# Side-chain substitutions in an antibody Fv against YoeB

The target is the putative mRNA interferase YoeB from Gammaproteobacteria: MRSISFINDSWHDYVTLEATDKKRHKKLNGIIKEMLRSDEPSQGTGQPEALKHEYSGCYSRHLSKKERLIYRFDDECIYIVSISGHYGDH

The starting Fv, with heavy chain (HC) and light chain (LC) each numbered sequentially: VH: EVQLVQSGGGLVKPGGSLRLSCAASGITFSNKRVSWVRQAPGKGLEWVSVIRRGGKTYYADSVKGRFTISRDNSKNTLYLQMNSLRAEDTAVYYCARDEQSSHSGPYIEYWGQGTLVTVSS VL: DIQMTQSPSSLSASVGDRVTITCRASQSIINFLNWYQQKPGKAPKLLIYAASTLQSGVPSRFSGSGSETEFTLTISSLHPDDFATYYCQQVFDSPRYTFGQGTKVEIK

Co-folded model of the target and the binder:
Amino acid sequence: MRSISFINDSWHDYVTLEATDKKRHKKLNGIIKEMLRSDEPSQGTGQPEALKHEYSGCYSRHLSKKERLIYRFDDECIYIVSISGHYGDH
Amino acid sequence: EVQLVQSGGGLVKPGGSLRLSCAASGITFSNKRVSWVRQAPGKGLEWVSVIRRGGKTYYADSVKGRFTISRDNSKNTLYLQMNSLRAEDTAVYYCARDEQSSHSGPYIEYWGQGTLVTVSS
Amino acid sequence: DIQMTQSPSSLSASVGDRVTITCRASQSIINFLNWYQQKPGKAPKLLIYAASTLQSGVPSRFSGSGSETEFTLTISSLHPDDFATYYCQQVFDSPRYTFGQGTKVEIK
Repeated sequence: MRSISFINDSWHDYVTLEATDKKRHKKLNGIIKEMLRSDEPSQGTGQPEALKHEYSGCYSRHLSKKERLIYRFDDECIYIVSISGHYGDH
Repeated sequence: EVQLVQSGGGLVKPGGSLRLSCAASGITFSNKRVSWVRQAPGKGLEWVSVIRRGGKTYYADSVKGRFTISRDNSKNTLYLQMNSLRAEDTAVYYCARDEQSSHSGPYIEYWGQGTLVTVSS
Repeated sequence: DIQMTQSPSSLSASVGDRVTITCRASQSIINFLNWYQQKPGKAPKLLIYAASTLQSGVPSRFSGSGSETEFTLTISSLHPDDFATYYCQQVFDSPRYTFGQGTKVEIK
């Protein structure tokens, strides 16, 4: 089972998310549990999509209609890069 | 006290073989990421190989097919089998135990003392 | 492979000087950047990980900053013990964790 790492501000955002957006917090927890049990975190719920440009090597999944989880992984760890705001086109 | 004690270096001719050993005390290698990093004389640090917690192994392109990383959990010892040695493999070899950061990638917390390997005619 | 370029390659400084070392990555590595100190004949010693997190036991005169492609190691006031070679390391491109070429800090 992989370890999990929260990059940049994502740990602070995760800690505060339960009080500020319970629906997104629950969705994110579900996705994290799924990824930790999975051999292929590139697949699963929330329509995983490989990202390009400055996020090359990362993936996104939907947390809501507008908000996305940005993450990456290797065979030992899942890295939570961003859970805040909207993913914009670049 | 944490110690990573290395052995097995020396002088060898091109095409020869050596096996480096790194024995740990005060920490464990089982279920941990452990690696080899080398440094040619007067040069910088170069990653060589890693064995991951699940046992999966990876190699730098310059050594792939010639070097084999392994560990013996019962002896808490990391090995590097070096075959088909070349002059450019001349370096001090360090064993290292990585830690995974909670907010970034891994980092090397513990280093062995280094073992010199010289490949010369 | 991600190329890591340090500058300067060497510098001379006096005790008490502020020293700044830069590390540049050929692509974004977020905060996946470590700094090590190495003295002659010794193994490297970790100073900073995650770009800016100080390792336990490292003096507070050491600090790291930057993200994405440009990172800085700063020694706010140089001590005699700080004359060494410093290396950055990217840990973004698993498993190929490349180092910068090093920066030698010498006594003036």

All structures and binding effects here are computed, not measured.

## The light-chain loops

With HC Arg33Lys/LC Phe32Ser/LC Phe92Trp, the binder likely ranks far below the starting design, our initial template. In the template, HC Arg33 forms a salt bridge with YoeB Glu76, LC Phe32 lies against YoeB Ile7 and Tyr79, and LC Phe92 against Arg72. The variant cannot be placed reliably, so blame is hard to assign, though serine would cover little of that hydrophobic surface.

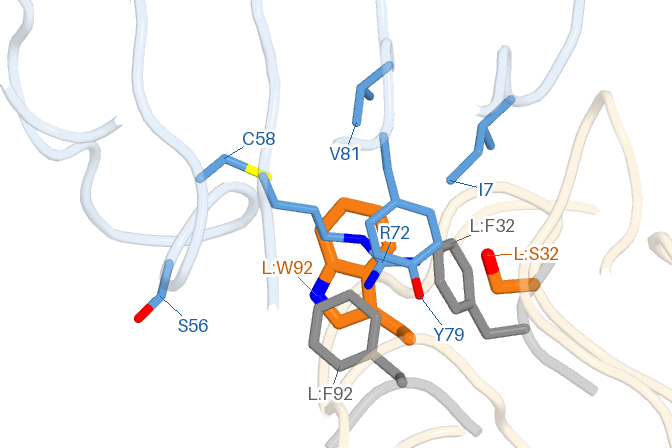
LC Phe92Trp and Phe32Ser near YoeB Ile7, Arg72 and Tyr79, with old side chains gray, new ones orange and target residues blue. Each close-up shows one of several predicted models, with close polar atoms joined by dashes; the text goes by what most predictions agree on, which may be fewer bonds.

In silico, HC Gly105Asn/LC Ser28Leu/LC Phe92Leu should lower affinity sharply. HC Gly105 and LC Ser28 only graze YoeB Tyr79 and Glu54, respectively, while leucine removes the ring beside Arg72. No dependable binding mode emerges to separate these effects.

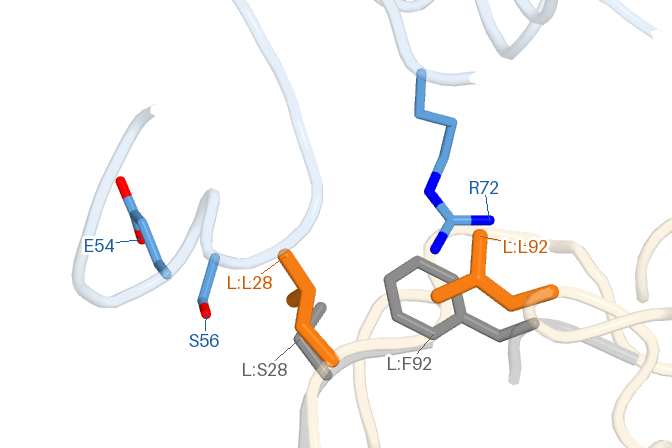
LC Phe92Leu and Ser28Leu, overlaid on the template's pose, near YoeB Glu54, Ser56 and Arg72.

Once LC Ile30Tyr is made, the binder is expected to grip YoeB far more loosely than the template does. The isoleucine rests on YoeB Val81, a natural aliphatic pairing. Tyrosine may be too long for the space, although the modelled complex is too uncertain to show it.

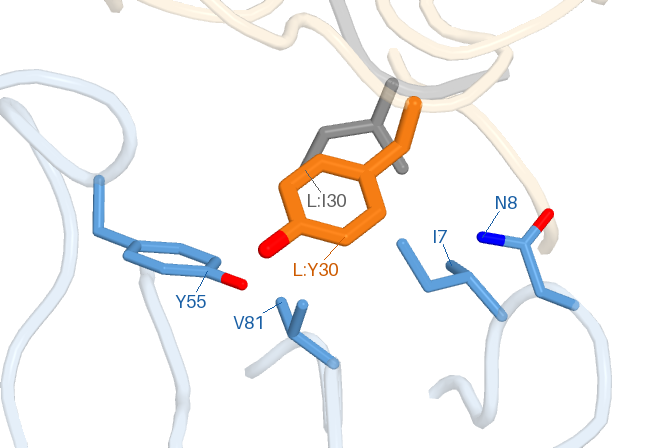
LC Ile30Tyr near YoeB Ile7, Asn8, Tyr55 and Val81.

## Around YoeB Asp74, Asp75 and Glu76

HC Val34Thr/Arg52Ser/Gly54Arg yields a binder predicted to grip more firmly, and it becomes the template. HC Ser52 gives up the arginine's salt bridges to YoeB Asp75 and Glu76, while HC Arg33 now packs against Glu76. HC Arg54 reaches YoeB Asp39, which glycine could not, despite the like charge of YoeB Arg2 nearby. HC position 34 makes no lasting contact either way. Moving the positive charge may be what helps, but these substitutions arrive together.

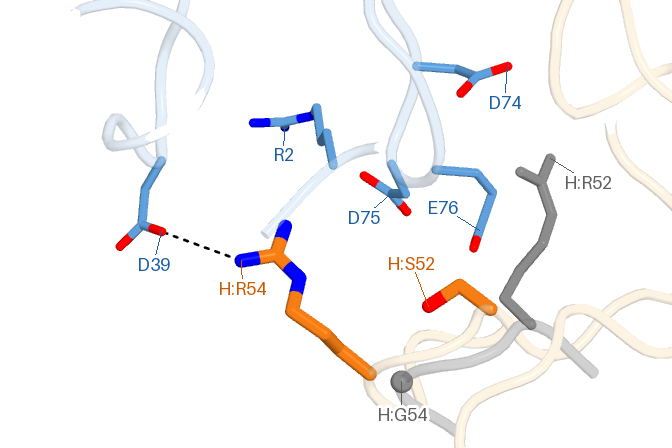
HC Arg52Ser and Gly54Arg near YoeB Arg2, Asp39, Asp75 and Glu76.

The HC Gly105Asp/LC Asn31Asp/LC Ser94Glu variant's affinity is estimated to be far lower than the new template's. No reliable complex is obtained. All three substitutions add negative charge, and LC Ser94 sits against YoeB Asp74, so repulsion is a plausible contributor.

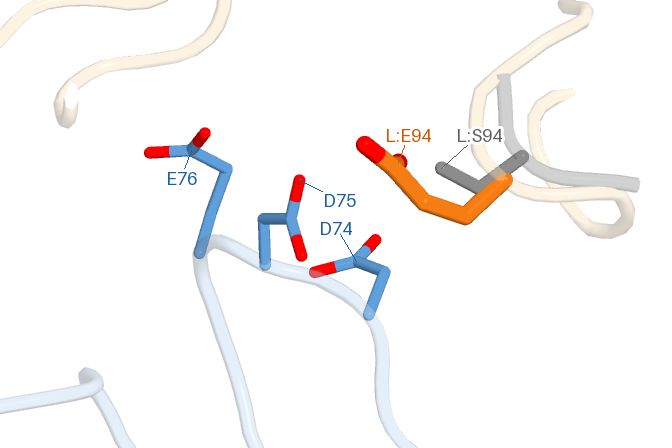
LC Ser94Glu, overlaid on the template's pose, near YoeB Asp74, Asp75 and Glu76.

For LC Phe32Val/Phe92Leu/Ser94Ala, the prediction is a steep decline from the template. LC Phe32 spans YoeB Ile7, Arg72 and Tyr79, and LC Phe92 also contacts Arg72. Losing both rings, along with the hydroxyl beside Asp74, probably strips away too much surface, and the variant finds no convincing position.

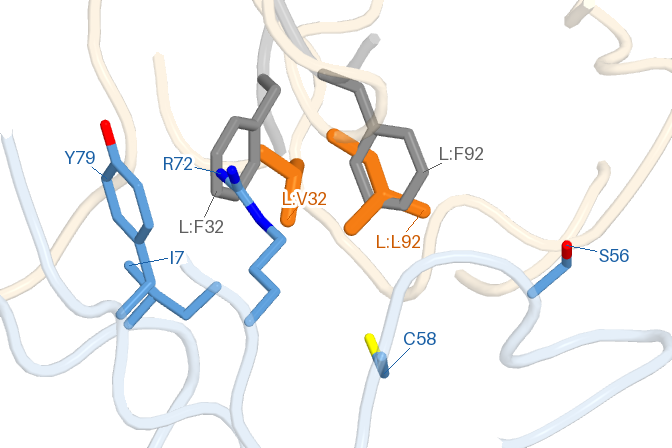
LC Phe92Leu and Phe32Val near YoeB Ile7, Arg72 and Tyr79.

With LC Ser94Arg, the binder likely ranks below the template. Arginine keeps the contact with YoeB Asp74 and adds a salt bridge to Asp75, so the contacts do not explain the loss. Ordering and desolvating a long charged side chain may cost more than the bridge returns.

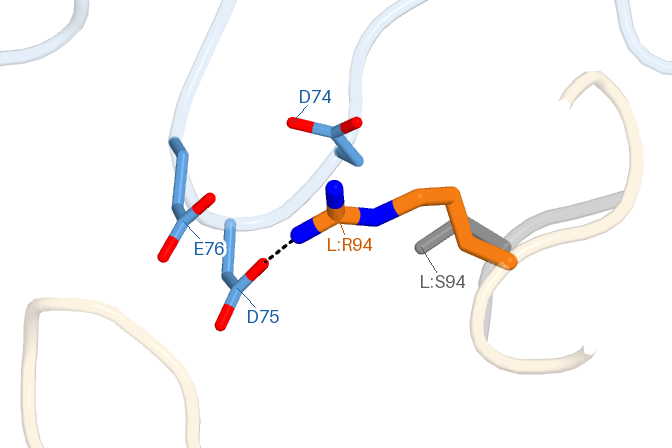
LC Ser94Arg near YoeB Asp74, Asp75 and Glu76.

In silico, the reversion HC Ser52Arg should lower affinity. Its salt bridges to YoeB Asp75 and Glu76 return, but HC Arg54 loses YoeB Asp39, and HC Arg33 trades packing on Glu76 for a salt bridge. With HC Arg54 present, serine is thus favored, perhaps because a further arginine crowds its neighbors.

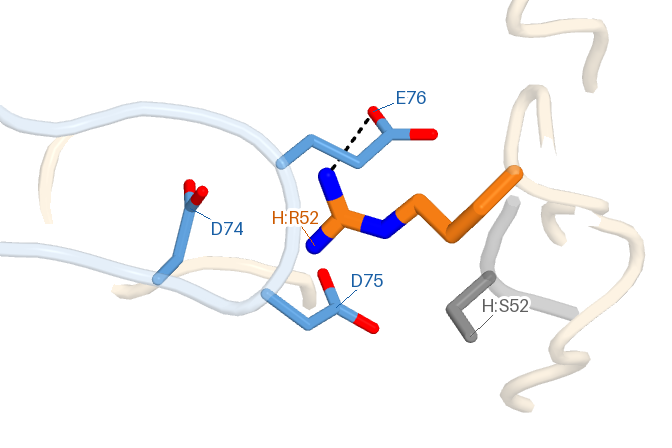
HC Ser52Arg near YoeB Asp74, Asp75 and Glu76.

## CDR-H3, its neighbors and the target's strands

Once HC Arg53Gly/HC Ser101Leu/LC Phe32Leu is made, the modelled grip is looser than the template's. HC Gly53 retains the backbone hydrogen bond to YoeB Glu76 but loses the packing. HC Leu101 lacks serine's backbone bond to YoeB Ser5, and LC Leu32 reaches Ile7 but no longer Arg72 or Tyr79. New salt bridges from HC Arg33 apparently cannot compensate.

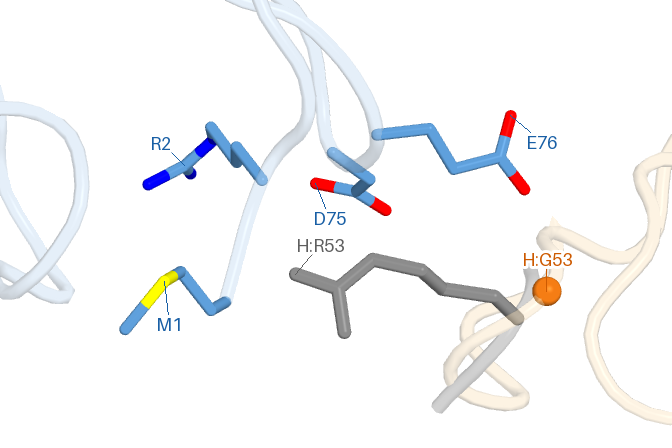
HC Arg53Gly near YoeB Met1, Arg2, Asp75 and Glu76.

HC Gln100Phe yields a binder expected to grip less firmly. Glutamine lies against YoeB Cys77 and hydrogen-bonds to Tyr79, whereas the ring cannot make that bond and only brushes Glu76 and Tyr79. HC Arg54 also loses YoeB Asp39. The site seems to reward a flexible polar group over hydrophobic bulk.

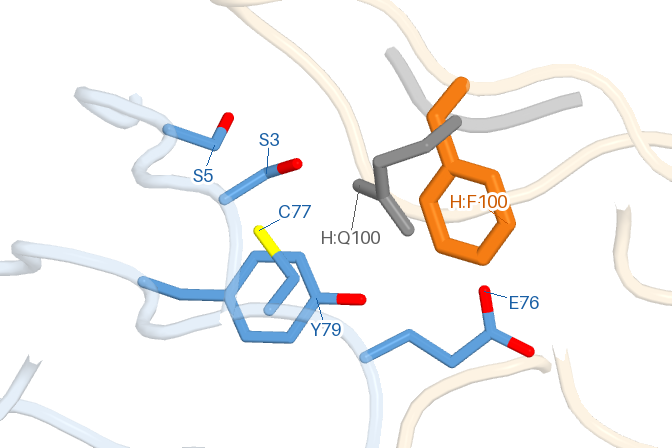
HC Gln100Phe near YoeB Glu76, Cys77 and Tyr79.

The HC Gly105Asn variant's affinity is estimated to be far lower than the template's. Asparagine makes only glancing contacts with YoeB Ser5, Ile7 and Tyr79, and HC His103 loses its backbone bond to Ser5. Glycine probably allows a loop shape or close approach that a side chain hinders. This could also account for both earlier variants that replaced it.

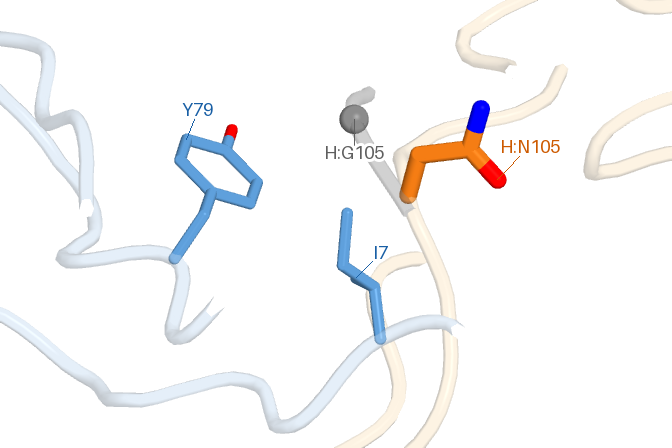
HC Gly105Asn near YoeB Ile7 and Tyr79.

For HC Arg54Glu/HC Ser104Leu/LC Phe92Leu, the prediction is a large decline. The substitutions reverse the charge facing YoeB Asp39, enlarge a residue whose backbone bonds to Ser5, and remove the ring at Arg72. Any could matter, and the model offers no trustworthy arrangement to inspect.

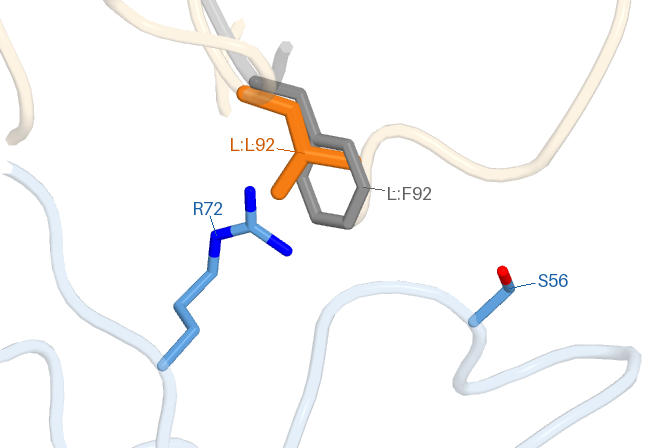
LC Phe92Leu, overlaid on the template's pose, near YoeB Ser56 and Arg72.

With HC Arg33Asn/HC Ser52His/LC Tyr97Arg, the binder likely ranks below the template. HC His52 packs against YoeB Asp75 and Glu76, but the shorter HC Asn33 scarcely reaches Glu76, and LC Arg97 loses tyrosine's faint contact with Asp74. HC Arg53 drops its backbone bond to Glu76 and HC Arg54 its bridge to Asp39, suggesting that CDR-H2 shifts.

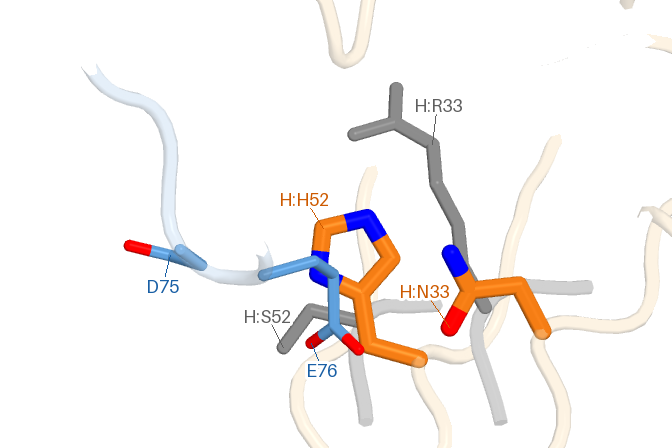
HC Ser52His and Arg33Asn near YoeB Asp75 and Glu76.

In silico, HC Ser104His should lower affinity. The backbone bond to YoeB Ser5 survives, but HC Gln100 leaves Cys77 and HC Arg54 leaves Asp39. The larger side chain may nudge the binder into a poorer fit, despite new contacts around YoeB Asp75 and Glu76.

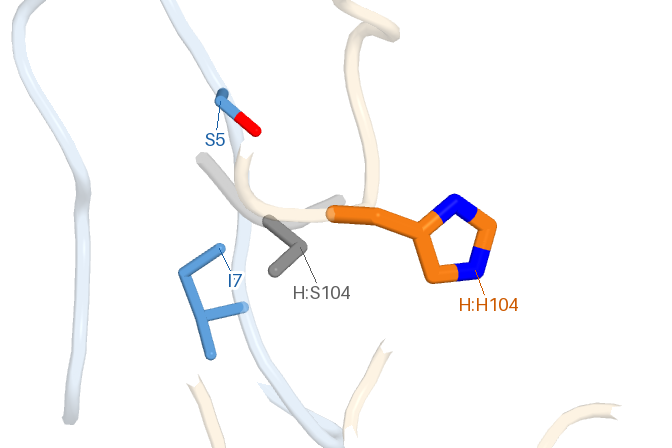
HC Ser104His near YoeB Ser5 and Ile7.

Once HC Ser101Val is made, the binder is predicted to hold YoeB more loosely. The backbone bonds from both HC 101 and HC His103 to YoeB Ser5 disappear. Leucine also lost the bond at this position, so a bulkier nonpolar side chain seems to disturb the loop's alignment with the strand.

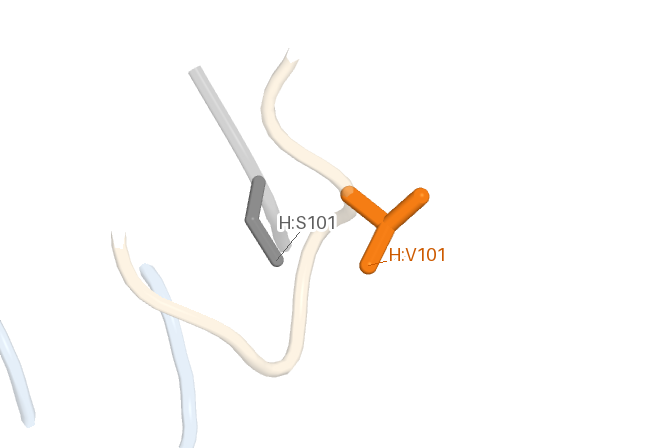
HC Ser101Val, with no target residue close enough to be drawn.

## CDR-L3 and CDR-H3

LC Phe92Tyr yields a binder predicted to grip more firmly, and it becomes the template. The ring still packs against YoeB Arg72, the backbone bond to that residue remains, and the added hydroxyl reaches the backbone of YoeB Ser56. That bond is the likeliest source of the gain. HC Arg33 also bridges to YoeB Asp74, but it does so in several weaker variants too.

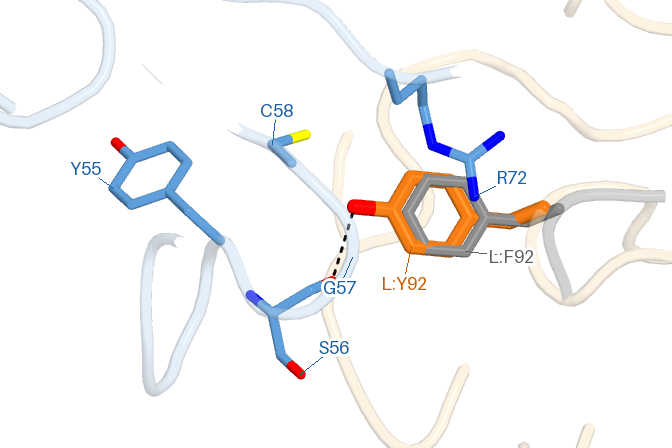
LC Phe92Tyr near YoeB Ser56, Cys58 and Arg72.

The HC His103Ala/HC Ser104Val/LC Ser94Met variant's affinity is estimated to be far lower than this template's. Both HC positions bond to YoeB Ser5 through their backbones, and LC Ser94 adjoins Asp74. Nonpolar replacements may unsettle the loop and suit the carboxylate poorly, but without a credible complex this remains conjecture.

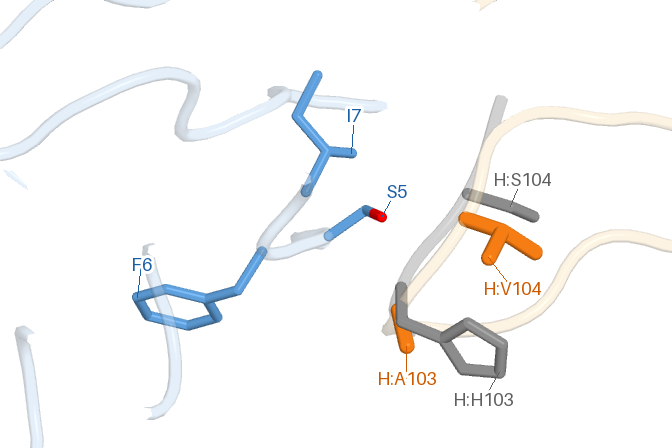
HC His103Ala and Ser104Val near YoeB Ser5, Phe6 and Ile7.

## What YoeB asks of a binder

The best design carries HC Val34Thr/Arg52Ser/Gly54Arg and LC Phe92Tyr. It is predicted to bind far better than the starting Fv, with moderate confidence in the modelled interface.

Its sequence is: VH: EVQLVQSGGGLVKPGGSLRLSCAASGITFSNKRTSWVRQAPGKGLEWVSVISRRGKTYYADSVKGRFTISRDNSKNTLYLQMNSLRAEDTAVYYCARDEQSSHSGPYIEYWGQGTLVTVSS VL: DIQMTQSPSSLSASVGDRVTITCRASQSIINFLNWYQQKPGKAPKLLIYAASTLQSGVPSRFSGSGSETEFTLTISSLHPDDFATYYCQQVYDSPRYTFGQGTKVEIK

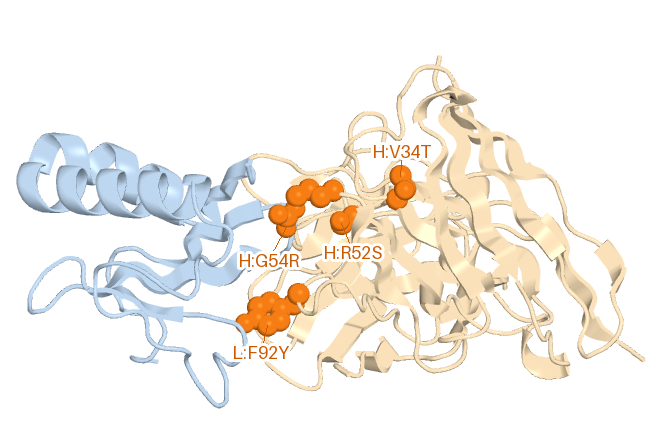
The final complex, with YoeB pale blue, the Fv pale orange and the substituted side chains as orange spheres.

At YoeB's acidic residues, the predictions favor carefully placed positive charge: HC Arg33 and Arg53 around Asp74 to Glu76, and HC Arg54 toward Asp39. HC Tyr58 adds a hydrogen bond to Asp75. Serine is preferred at HC 52 and LC 94, where arginine adds salt bridges yet lowers predicted affinity.

Along YoeB Ser5 and Phe6, the main chain of HC 102 to 104 does the bonding. The models favor keeping HC Ser101, Ser104 and Gly105 small, with polar HC Gln100 against YoeB Cys77 and Tyr79.

On the light chain, they favor a compact aliphatic residue at LC 30 against YoeB Val81, and tyrosine at LC 92 to pack on Arg72 and bond to Ser56. The ring of LC Phe32 over YoeB Ile7, Arg72 and Tyr79 also looks worth keeping, though it is never changed alone. The predictions argue against added bulk in CDR-H3 or at LC 30 and, less directly, against losing the light-chain rings or setting carboxylates opposite YoeB's own.